Scientist: The only histidine in this site sits on a strand, between a run of greasy residues and a lysine. The target is a fibronectin type-III domain of human receptor-type tyrosine-protein phosphatase beta: PLAVLQLRVKHANETSLSIMWQTPVAEWEKYIISLADRDLLLIHKSLSKDAKEFTFTDLVPGRKYMATVTSISGDLKNSSSVKGRT

The binder is a nanobody, numbered sequentially along its chain, and it starts as: EVQLVESGGGLVQPGGSLRLSCAASDYTFSSYIMGWYRQAPGKGREFVAAIDDDGITSYADSVKGRFTISRDNSKNTVYLQMNSLRAEDTAVYYCAANRGRSSAKFYWGQGTQVTVSS

The two are predicted to dock like this:
Amino acid sequence: PLAVLQLRVKHANETSLSIMWQTPVAEWEKYIISLADRDLLLIHKSLSKDAKEFTFTDLVPGRKYMATVTSISGDLKNSSSVKGRT
Amino acid sequence: EVQLVESGGGLVQPGGSLRLSCAASDYTFSSYIMGWYRQAPGKGREFVAAIDDDGITSYADSVKGRFTISRDNSKNTVYLQMNSLRAEDTAVYYCAANRGRSSAKFYWGQGTQVTVSS
């Protein structure tokens, strides 16, 4: 599958980070959403193919995070990432 | 608050297997994303495996095909089956829990030592 398009930060405040994207131009079945603080993966959750946004809550203020959206089709995957700061 | 207790660590030869268990004290266990992390001496903590509240699993590339995470919500327990162990798998393994939206509510166990040595 291809990665999601236009992955970007929708909104951020002291404790939350919202991201949004457009669907890939090729077939996919679902997404995996992840959030990392440097090398440490903090959140890893599946979302349906209908998802176009996700909000991470209860984050540490003033911290940089890397959010990644991974498109899944069978054993194949592709991903896009964006940095955000609370 | 969730309390997590790991067990099952030990000393094993390369190529061997171990099964780690993590028992949780919280009746809302089924709503948590559960994970295993590890920390080798002199290194930072790294992700090993996760299983979300829908049962979807994810693995670090270094352990794919060798480790299997599973959960039993009736026993409030998450497991890590580790096969084909290598010396580089030596680390303290930590169980962790979060609600899938929060790093500030990330709960950790005390850790269990896994040593792979010939």

Colleague: All the structures and outcomes here are computed from models of the interface, not measured. In the starting model, the binder's framework residues Tyr37 and Phe47 rest on the target's Leu40 and Leu41. CDR2 meets the target's His44, Lys45 and Ser46, while CDR3 reaches its Leu42 and Asp58.

Scientist: Does K105Y, in CDR3, reduce the binder's affinity for the target?

Colleague: No, predicted affinity seems steady. Neither the binder's Lys105 nor the tyrosine keeps a lasting contact with the target, which may be why trading a charge for a ring matters so little. The starting design remains the running best.

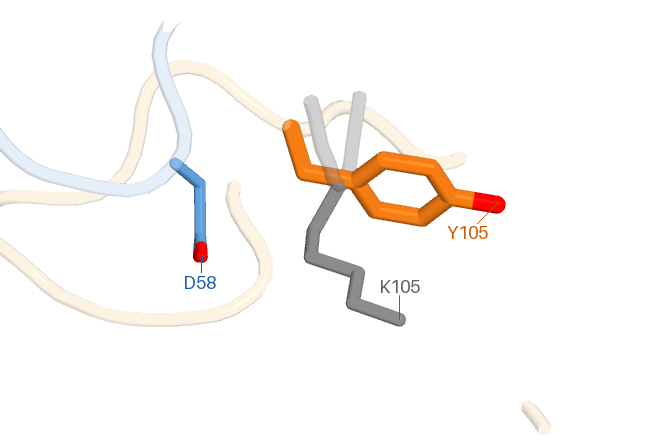
The K105Y edit near the target's Asp58, with the old side chain gray, the new one orange and target residues blue. Dashes in these pictures mark polar contacts in a single prediction; some don't hold up in repeat predictions, and the text doesn't count them.

Scientist: How does I33H, in CDR1, fare against the running best?

Colleague: It fares worse in the prediction. The binder's Ile33 only grazes the target's His44 and Lys45, and with histidine the model cannot place the binder reliably. A ring may be awkward there, but that is a guess. The edit is dropped.

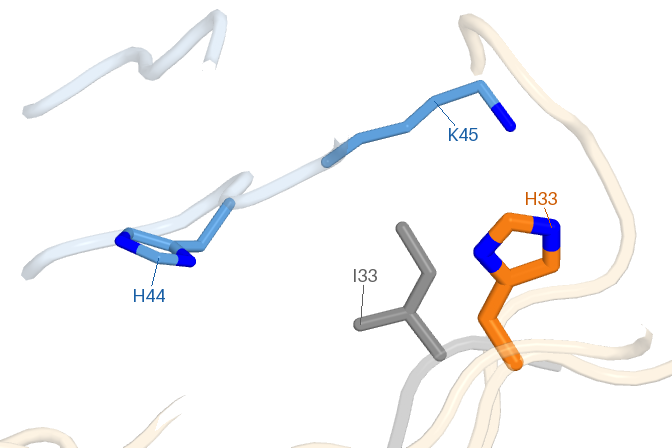
The I33H edit with the target's His44 and Lys45.

Scientist: Does the smaller I33V enhance binding?

Colleague: No, it reduces predicted binding and is dropped too. Valine keeps isoleucine's branched, nonpolar character with one carbon fewer, yet the pose is again uncertain. Excess bulk cannot explain both results, and isoleucine's faint contacts offer no clear answer.

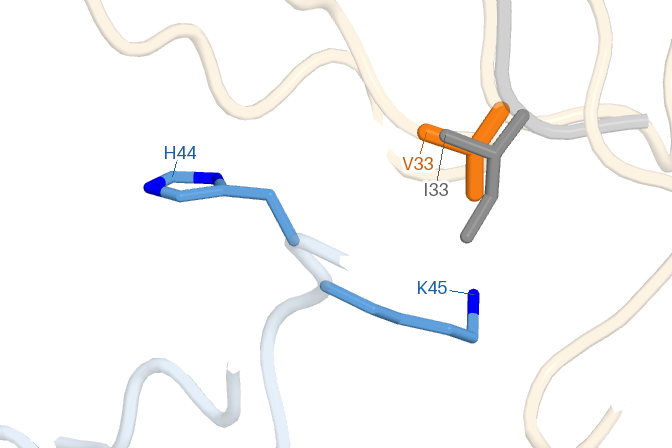
The I33V edit with the target's His44 and Lys45.

Scientist: Would you classify S58Q, in CDR2, as enhancing, neutral or detrimental?

Colleague: Detrimental, as modelled. The binder's Ser58 lies against the target's His44 and hydrogen-bonds to it. With glutamine, no dependable pose emerges. I suspect the longer side chain lacks room so close to the ring. Serine stays.

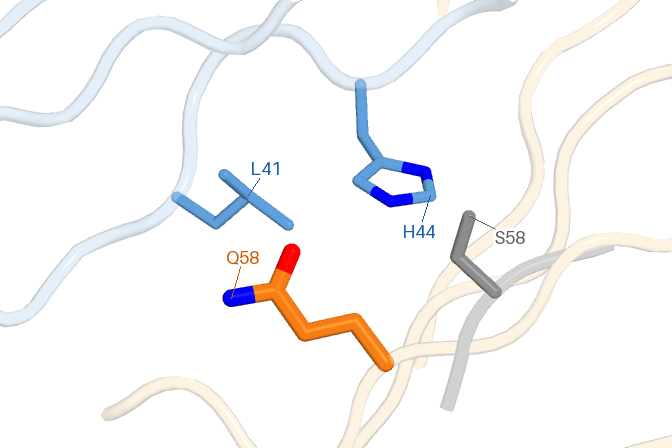
The S58Q edit with the target's Leu41 and His44.

Scientist: Does R101P, in CDR3, hurt binding?

Colleague: No, it is predicted to help greatly, and it becomes the running best. The binder's Arg101 only brushes the target's Ile43 and Phe54, and proline brushes those and Lys45. The larger changes are elsewhere. The binder's Ser102 now packs against the target's Phe54, its Asp54 hydrogen-bonds to the target's Ser46, and its Thr57 backbone bonds to His44, although its Ser58 loses the bond to that histidine. Proline restricts the backbone, so it may hold CDR3 in a shape that fits. Removing a positive charge near the target's Lys45 could also contribute.

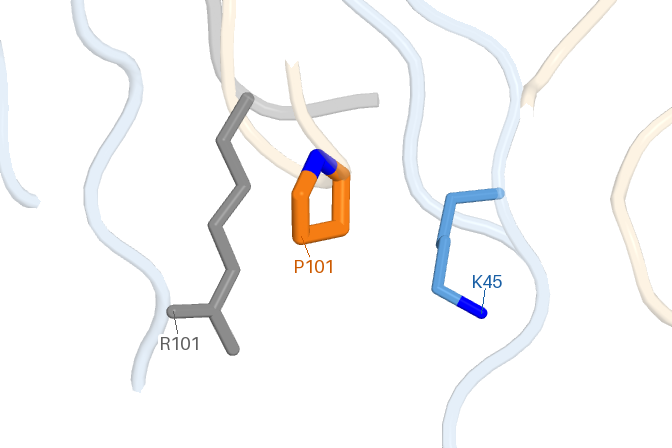
The R101P edit with the target's Lys45, the old binder laid onto the new pose.

Scientist: If S102K, next door, were the only difference from the running best, would binding remain the same?

Colleague: No, predicted binding would fall sharply. Besides touching the target's Phe54, the binder's Ser102 hydrogen-bonds to the target's Thr57 through both backbone and side chain. Lysine gives all that up to rest against the target's Asp58, and the binder shifts. New contacts, including a salt bridge from the binder's Arg45 to the target's Asp39, do not compensate. The long chain probably cannot fit where serine sits, so it is not kept.

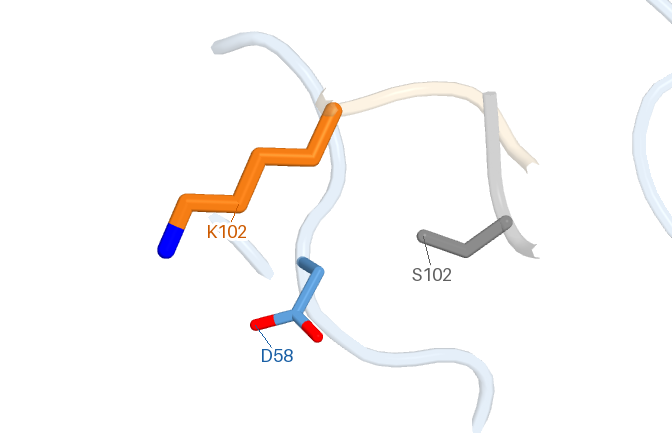
The S102K edit with the target's Asp58, the old binder laid onto the new pose.

Scientist: Does S102G reduce affinity?

Colleague: Yes, predicted affinity decreases. Glycine keeps the backbone-to-backbone bond with the target's Thr57 but loses the other bonds to it and the packing on Phe54. The binder's Asp52 and Asp54 gain salt bridges to the target's Lys45, while other CDR2 contacts lapse. This position seems to need a side chain to seat the loop, and serine stays.

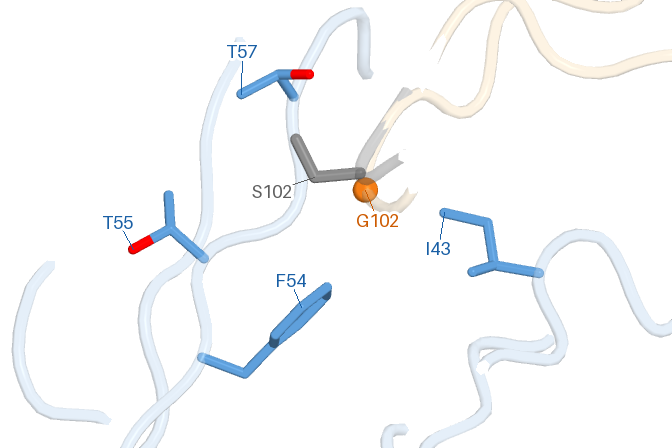
The S102G edit with the target's Ile43, Phe54, Thr55 and Thr57.

Scientist: How does I56S, in CDR2, compare with the running best?

Colleague: It is predicted to fare better, and it is carried forward. The binder's Ile56 packs against the target's Ile32 and His44, with a backbone hydrogen bond to the histidine. Serine gives up the packing, keeps that bond and adds another from its hydroxyl. The binder's Asp52 also settles against His44, though its Thr57 loses its bond there. A small polar group apparently suits this spot better than a greasy one.

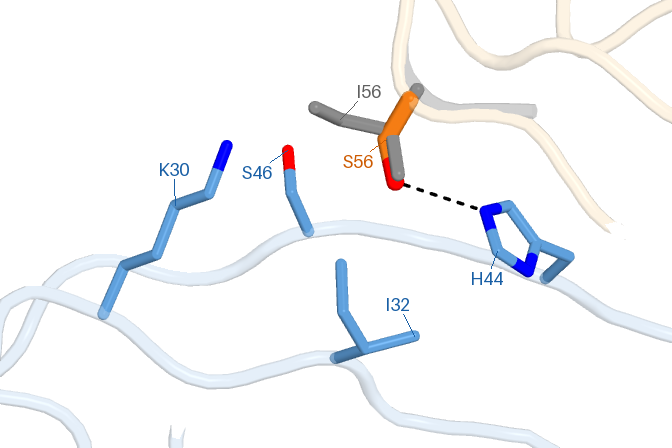
The I56S edit with the target's Lys30, Ile32, His44 and Ser46.

Scientist: Does Y32R+I33T+S58A+K105R, spanning all three CDRs, enhance binding?

Colleague: Yes, it enhances predicted binding, and all four edits enter the running best. The binder's Thr33 hydrogen-bonds to the backbone of the target's His44, where isoleucine was leaning on Lys45. Threonine is shaped like valine but has a hydroxyl, which a strand's exposed backbone can use. The binder's Ala58 packs on His44 as serine did, Arg105 packs on the target's Asp58 as lysine had come to do, and position 32 has no steady contact before or after. The target's Lys30 gains a salt bridge from the binder's Asp54 and a hydrogen bond from its Ser56, while Asp54's bond to Ser46 and Ser56's side-chain bond to His44 go. No single edit can be given the credit.

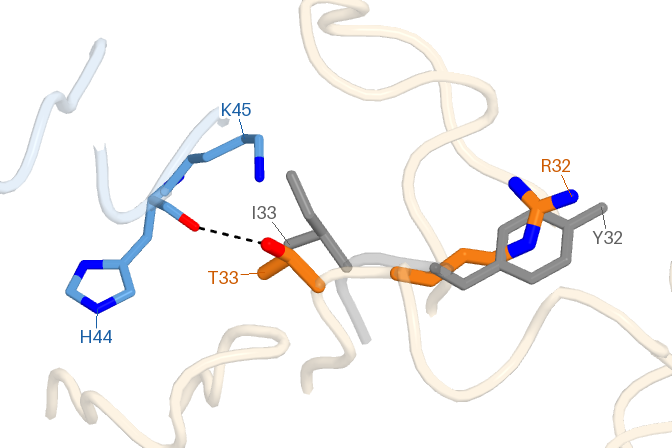
The I33T and Y32R edits with the target's His44 and Lys45.

Scientist: Is D54S, in CDR2, enhancing, neutral or detrimental for affinity?

Colleague: Neutral, by prediction. The binder's Asp54 pairs with the target's Lys30 and touches Ser46. Serine loses the salt bridge but hydrogen-bonds to Ser46, and the binder's Ser56 trades its bonds to Lys30 and Ser46 for one to His44. This polar network seems able to rearrange at little cost. The running best keeps aspartate.

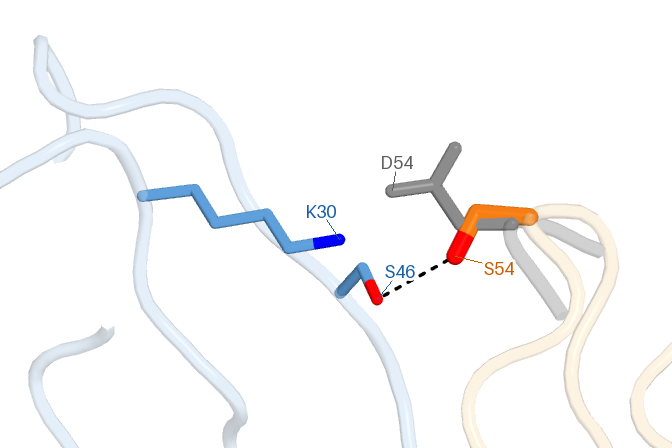
The D54S edit with the target's Lys30 and Ser46.

Scientist: Does A104P, in CDR3, hurt binding?

Colleague: Yes, it hurts predicted binding. The binder's Ala104 nestles against the target's Leu42 and Ile43 and makes a backbone-to-backbone hydrogen bond with its Thr57. Proline touches the target's Leu42, Asp58 and Leu59, but that bond disappears, as does one from the binder's Ser102 backbone to Thr57. Proline has no amide hydrogen to donate and constrains its neighbours, which probably disturbs the pairing. Alanine stays.

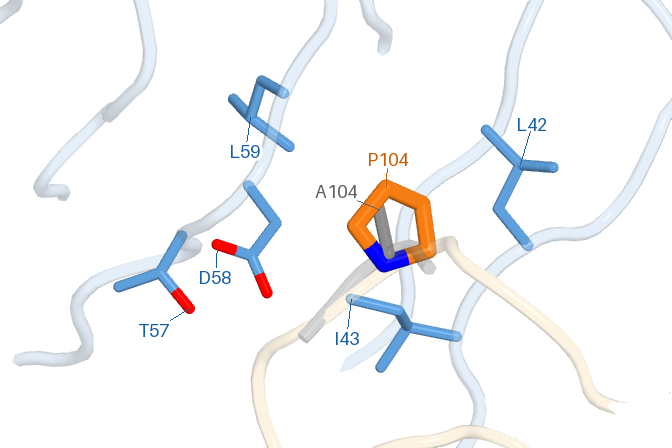
The A104P edit with the target's Leu42, Ile43, Thr57, Asp58 and Leu59.

Scientist: With S103P as the only change, also in CDR3, would binding remain the same?

Colleague: No, it is expected to decrease steeply. The binder's Ser103 touches and hydrogen-bonds to the target's Asp58, and with proline the model finds no trustworthy pose. Losing the hydroxyl and forcing a bend between two residues that bond to the target's Thr57 could both matter. The edit is discarded.

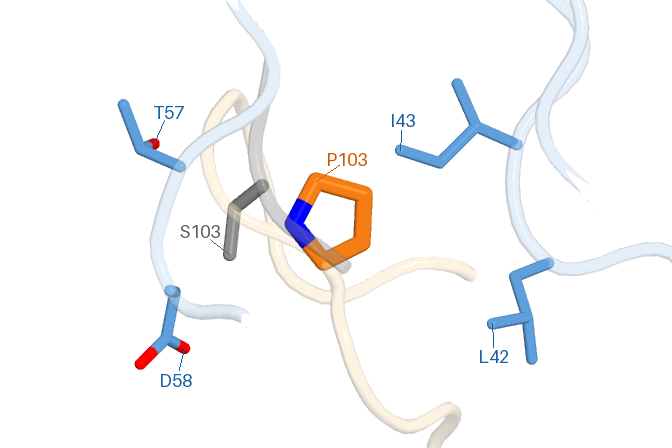
The S103P edit with the target's Leu42, Ile43, Thr57 and Asp58.

Scientist: Does N98R, near the start of CDR3, reduce affinity?

Colleague: Yes, predicted affinity drops a great deal. The binder's Asn98 hydrogen-bonds to the backbone of the target's Leu42. Arginine keeps such a bond and adds packing on Ile43, but the binder's Phe47 comes off the target's Leu40 and its Asp52 off His44, amid other CDR2 rearrangements. The bulk may pry the surfaces apart. Asparagine stays.

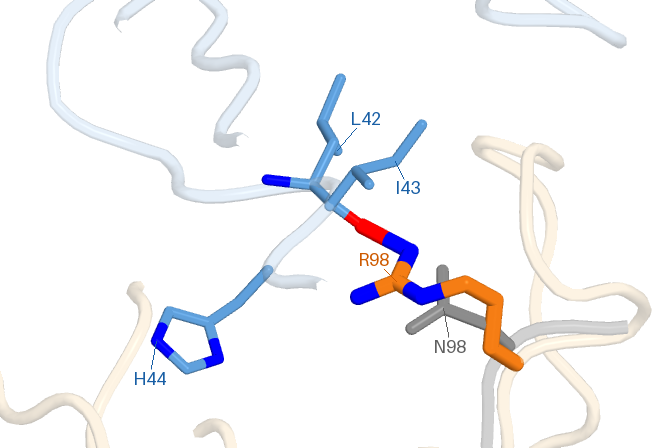
The N98R edit with the target's Leu42, Ile43 and His44.

Scientist: How does S102N fare against the running best?

Colleague: About equally, in the prediction. Asparagine retains the packing on the target's Phe54 and both backbone bonds to its Thr57. Its side chain bonds to the backbone of the target's Thr55, in place of serine's bond to Thr57. Taken with lysine and glycine, this suggests that a compact polar side chain is what counts. The running best keeps serine.

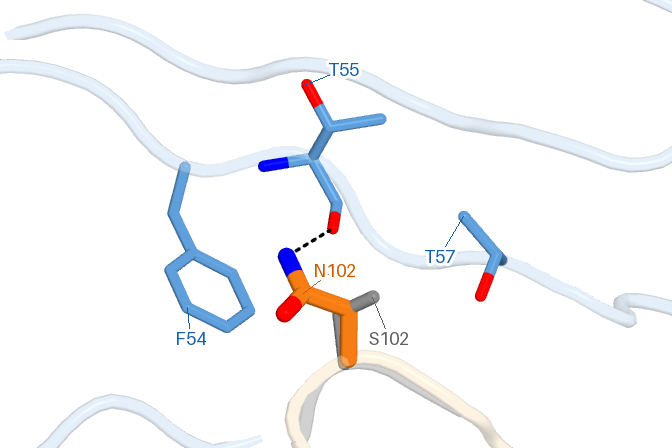
The S102N edit with the target's Phe54, Thr55 and Thr57.

Scientist: Does S103G enhance binding?

Colleague: No, it reduces modelled binding and is not kept. Glycine makes a backbone hydrogen bond to the target's Thr57 but loses serine's bond and packing with Asp58. Both glycine and proline lack the hydroxyl, which suggests it matters, though glycine may also loosen the loop.

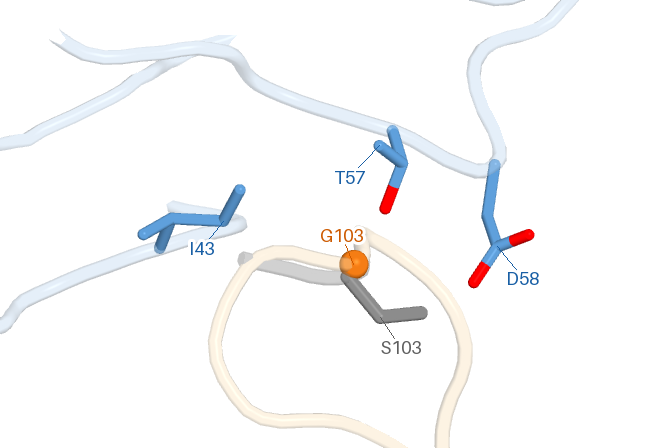
The S103G edit with the target's Ile43, Thr57 and Asp58.

Scientist: How would you classify N98F: enhancing, neutral or detrimental?

Colleague: Strongly detrimental, as predicted, so it is dropped. Phenylalanine packs on the target's Leu42 and Ile43 but loses asparagine's bond to the backbone, and the binder's Phe47 again leaves the target's Leu40. Since arginine keeps the bond and also does badly, size is the likelier shared problem.

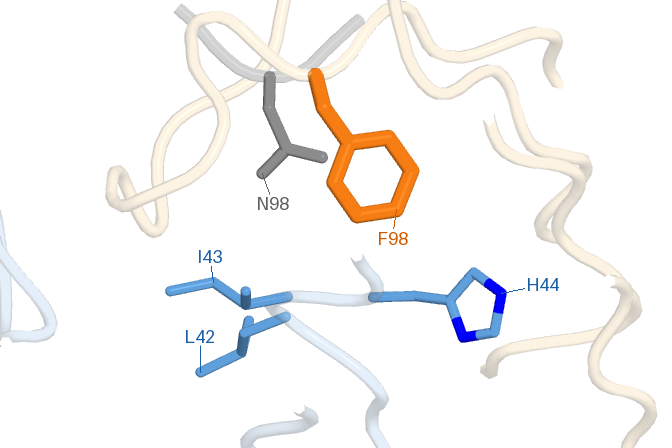
The N98F edit with the target's Leu42, Ile43 and His44.

Scientist: Which design is best overall?

Colleague: The one carrying Y32R+I33T+I56S+S58A+R101P+K105R. It is predicted to bind far better than the start, with a confidently modelled interface. Its sequence is: EVQLVESGGGLVQPGGSLRLSCAASDYTFSSRTMGWYRQAPGKGREFVAAIDDDGSTAYADSVKGRFTISRDNSKNTVYLQMNSLRAEDTAVYYCAANRGPSSARFYWGQGTQVTVSS

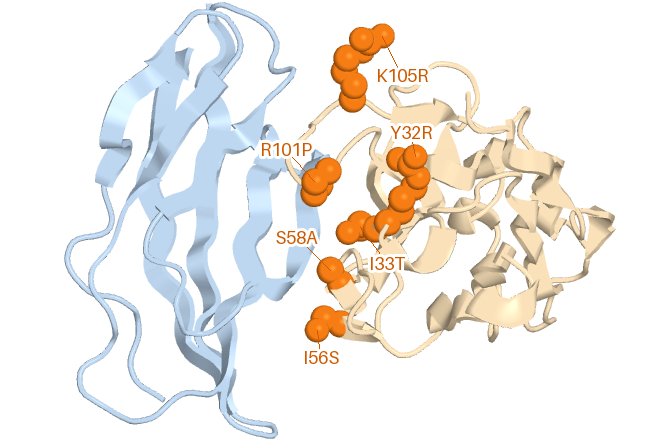
The final complex, with the target pale blue, the binder pale orange and the side chains that differ from the start as orange spheres.

Scientist: So what does this target want from a binder?

Colleague: The predictions favor a close fit along the target's strand from Leu40 to Ser46. The binder's aromatic Tyr37, Phe47 and Phe106 cover the leucines, while Tyr37, Asn98, Thr33 and Asp52 hydrogen-bond to the strand's backbone. Around the target's His44, small binder residues do well, such as Ser56 and Ala58, the latter tested only in combination. The binder's Asp53 pairs with the target's Lys45, while binder position 54 accepts aspartate or serine.

In CDR3, the models favor proline at 101, serine or asparagine at 102, serine at 103 and alanine at 104, which together hold the loop against the target's Phe54, Thr57 and Asp58. They disfavor bulk at binder position 98, glutamine at 58, histidine or valine at 33, lysine at 102, glycine at 102 or 103, and proline at 103 or 104.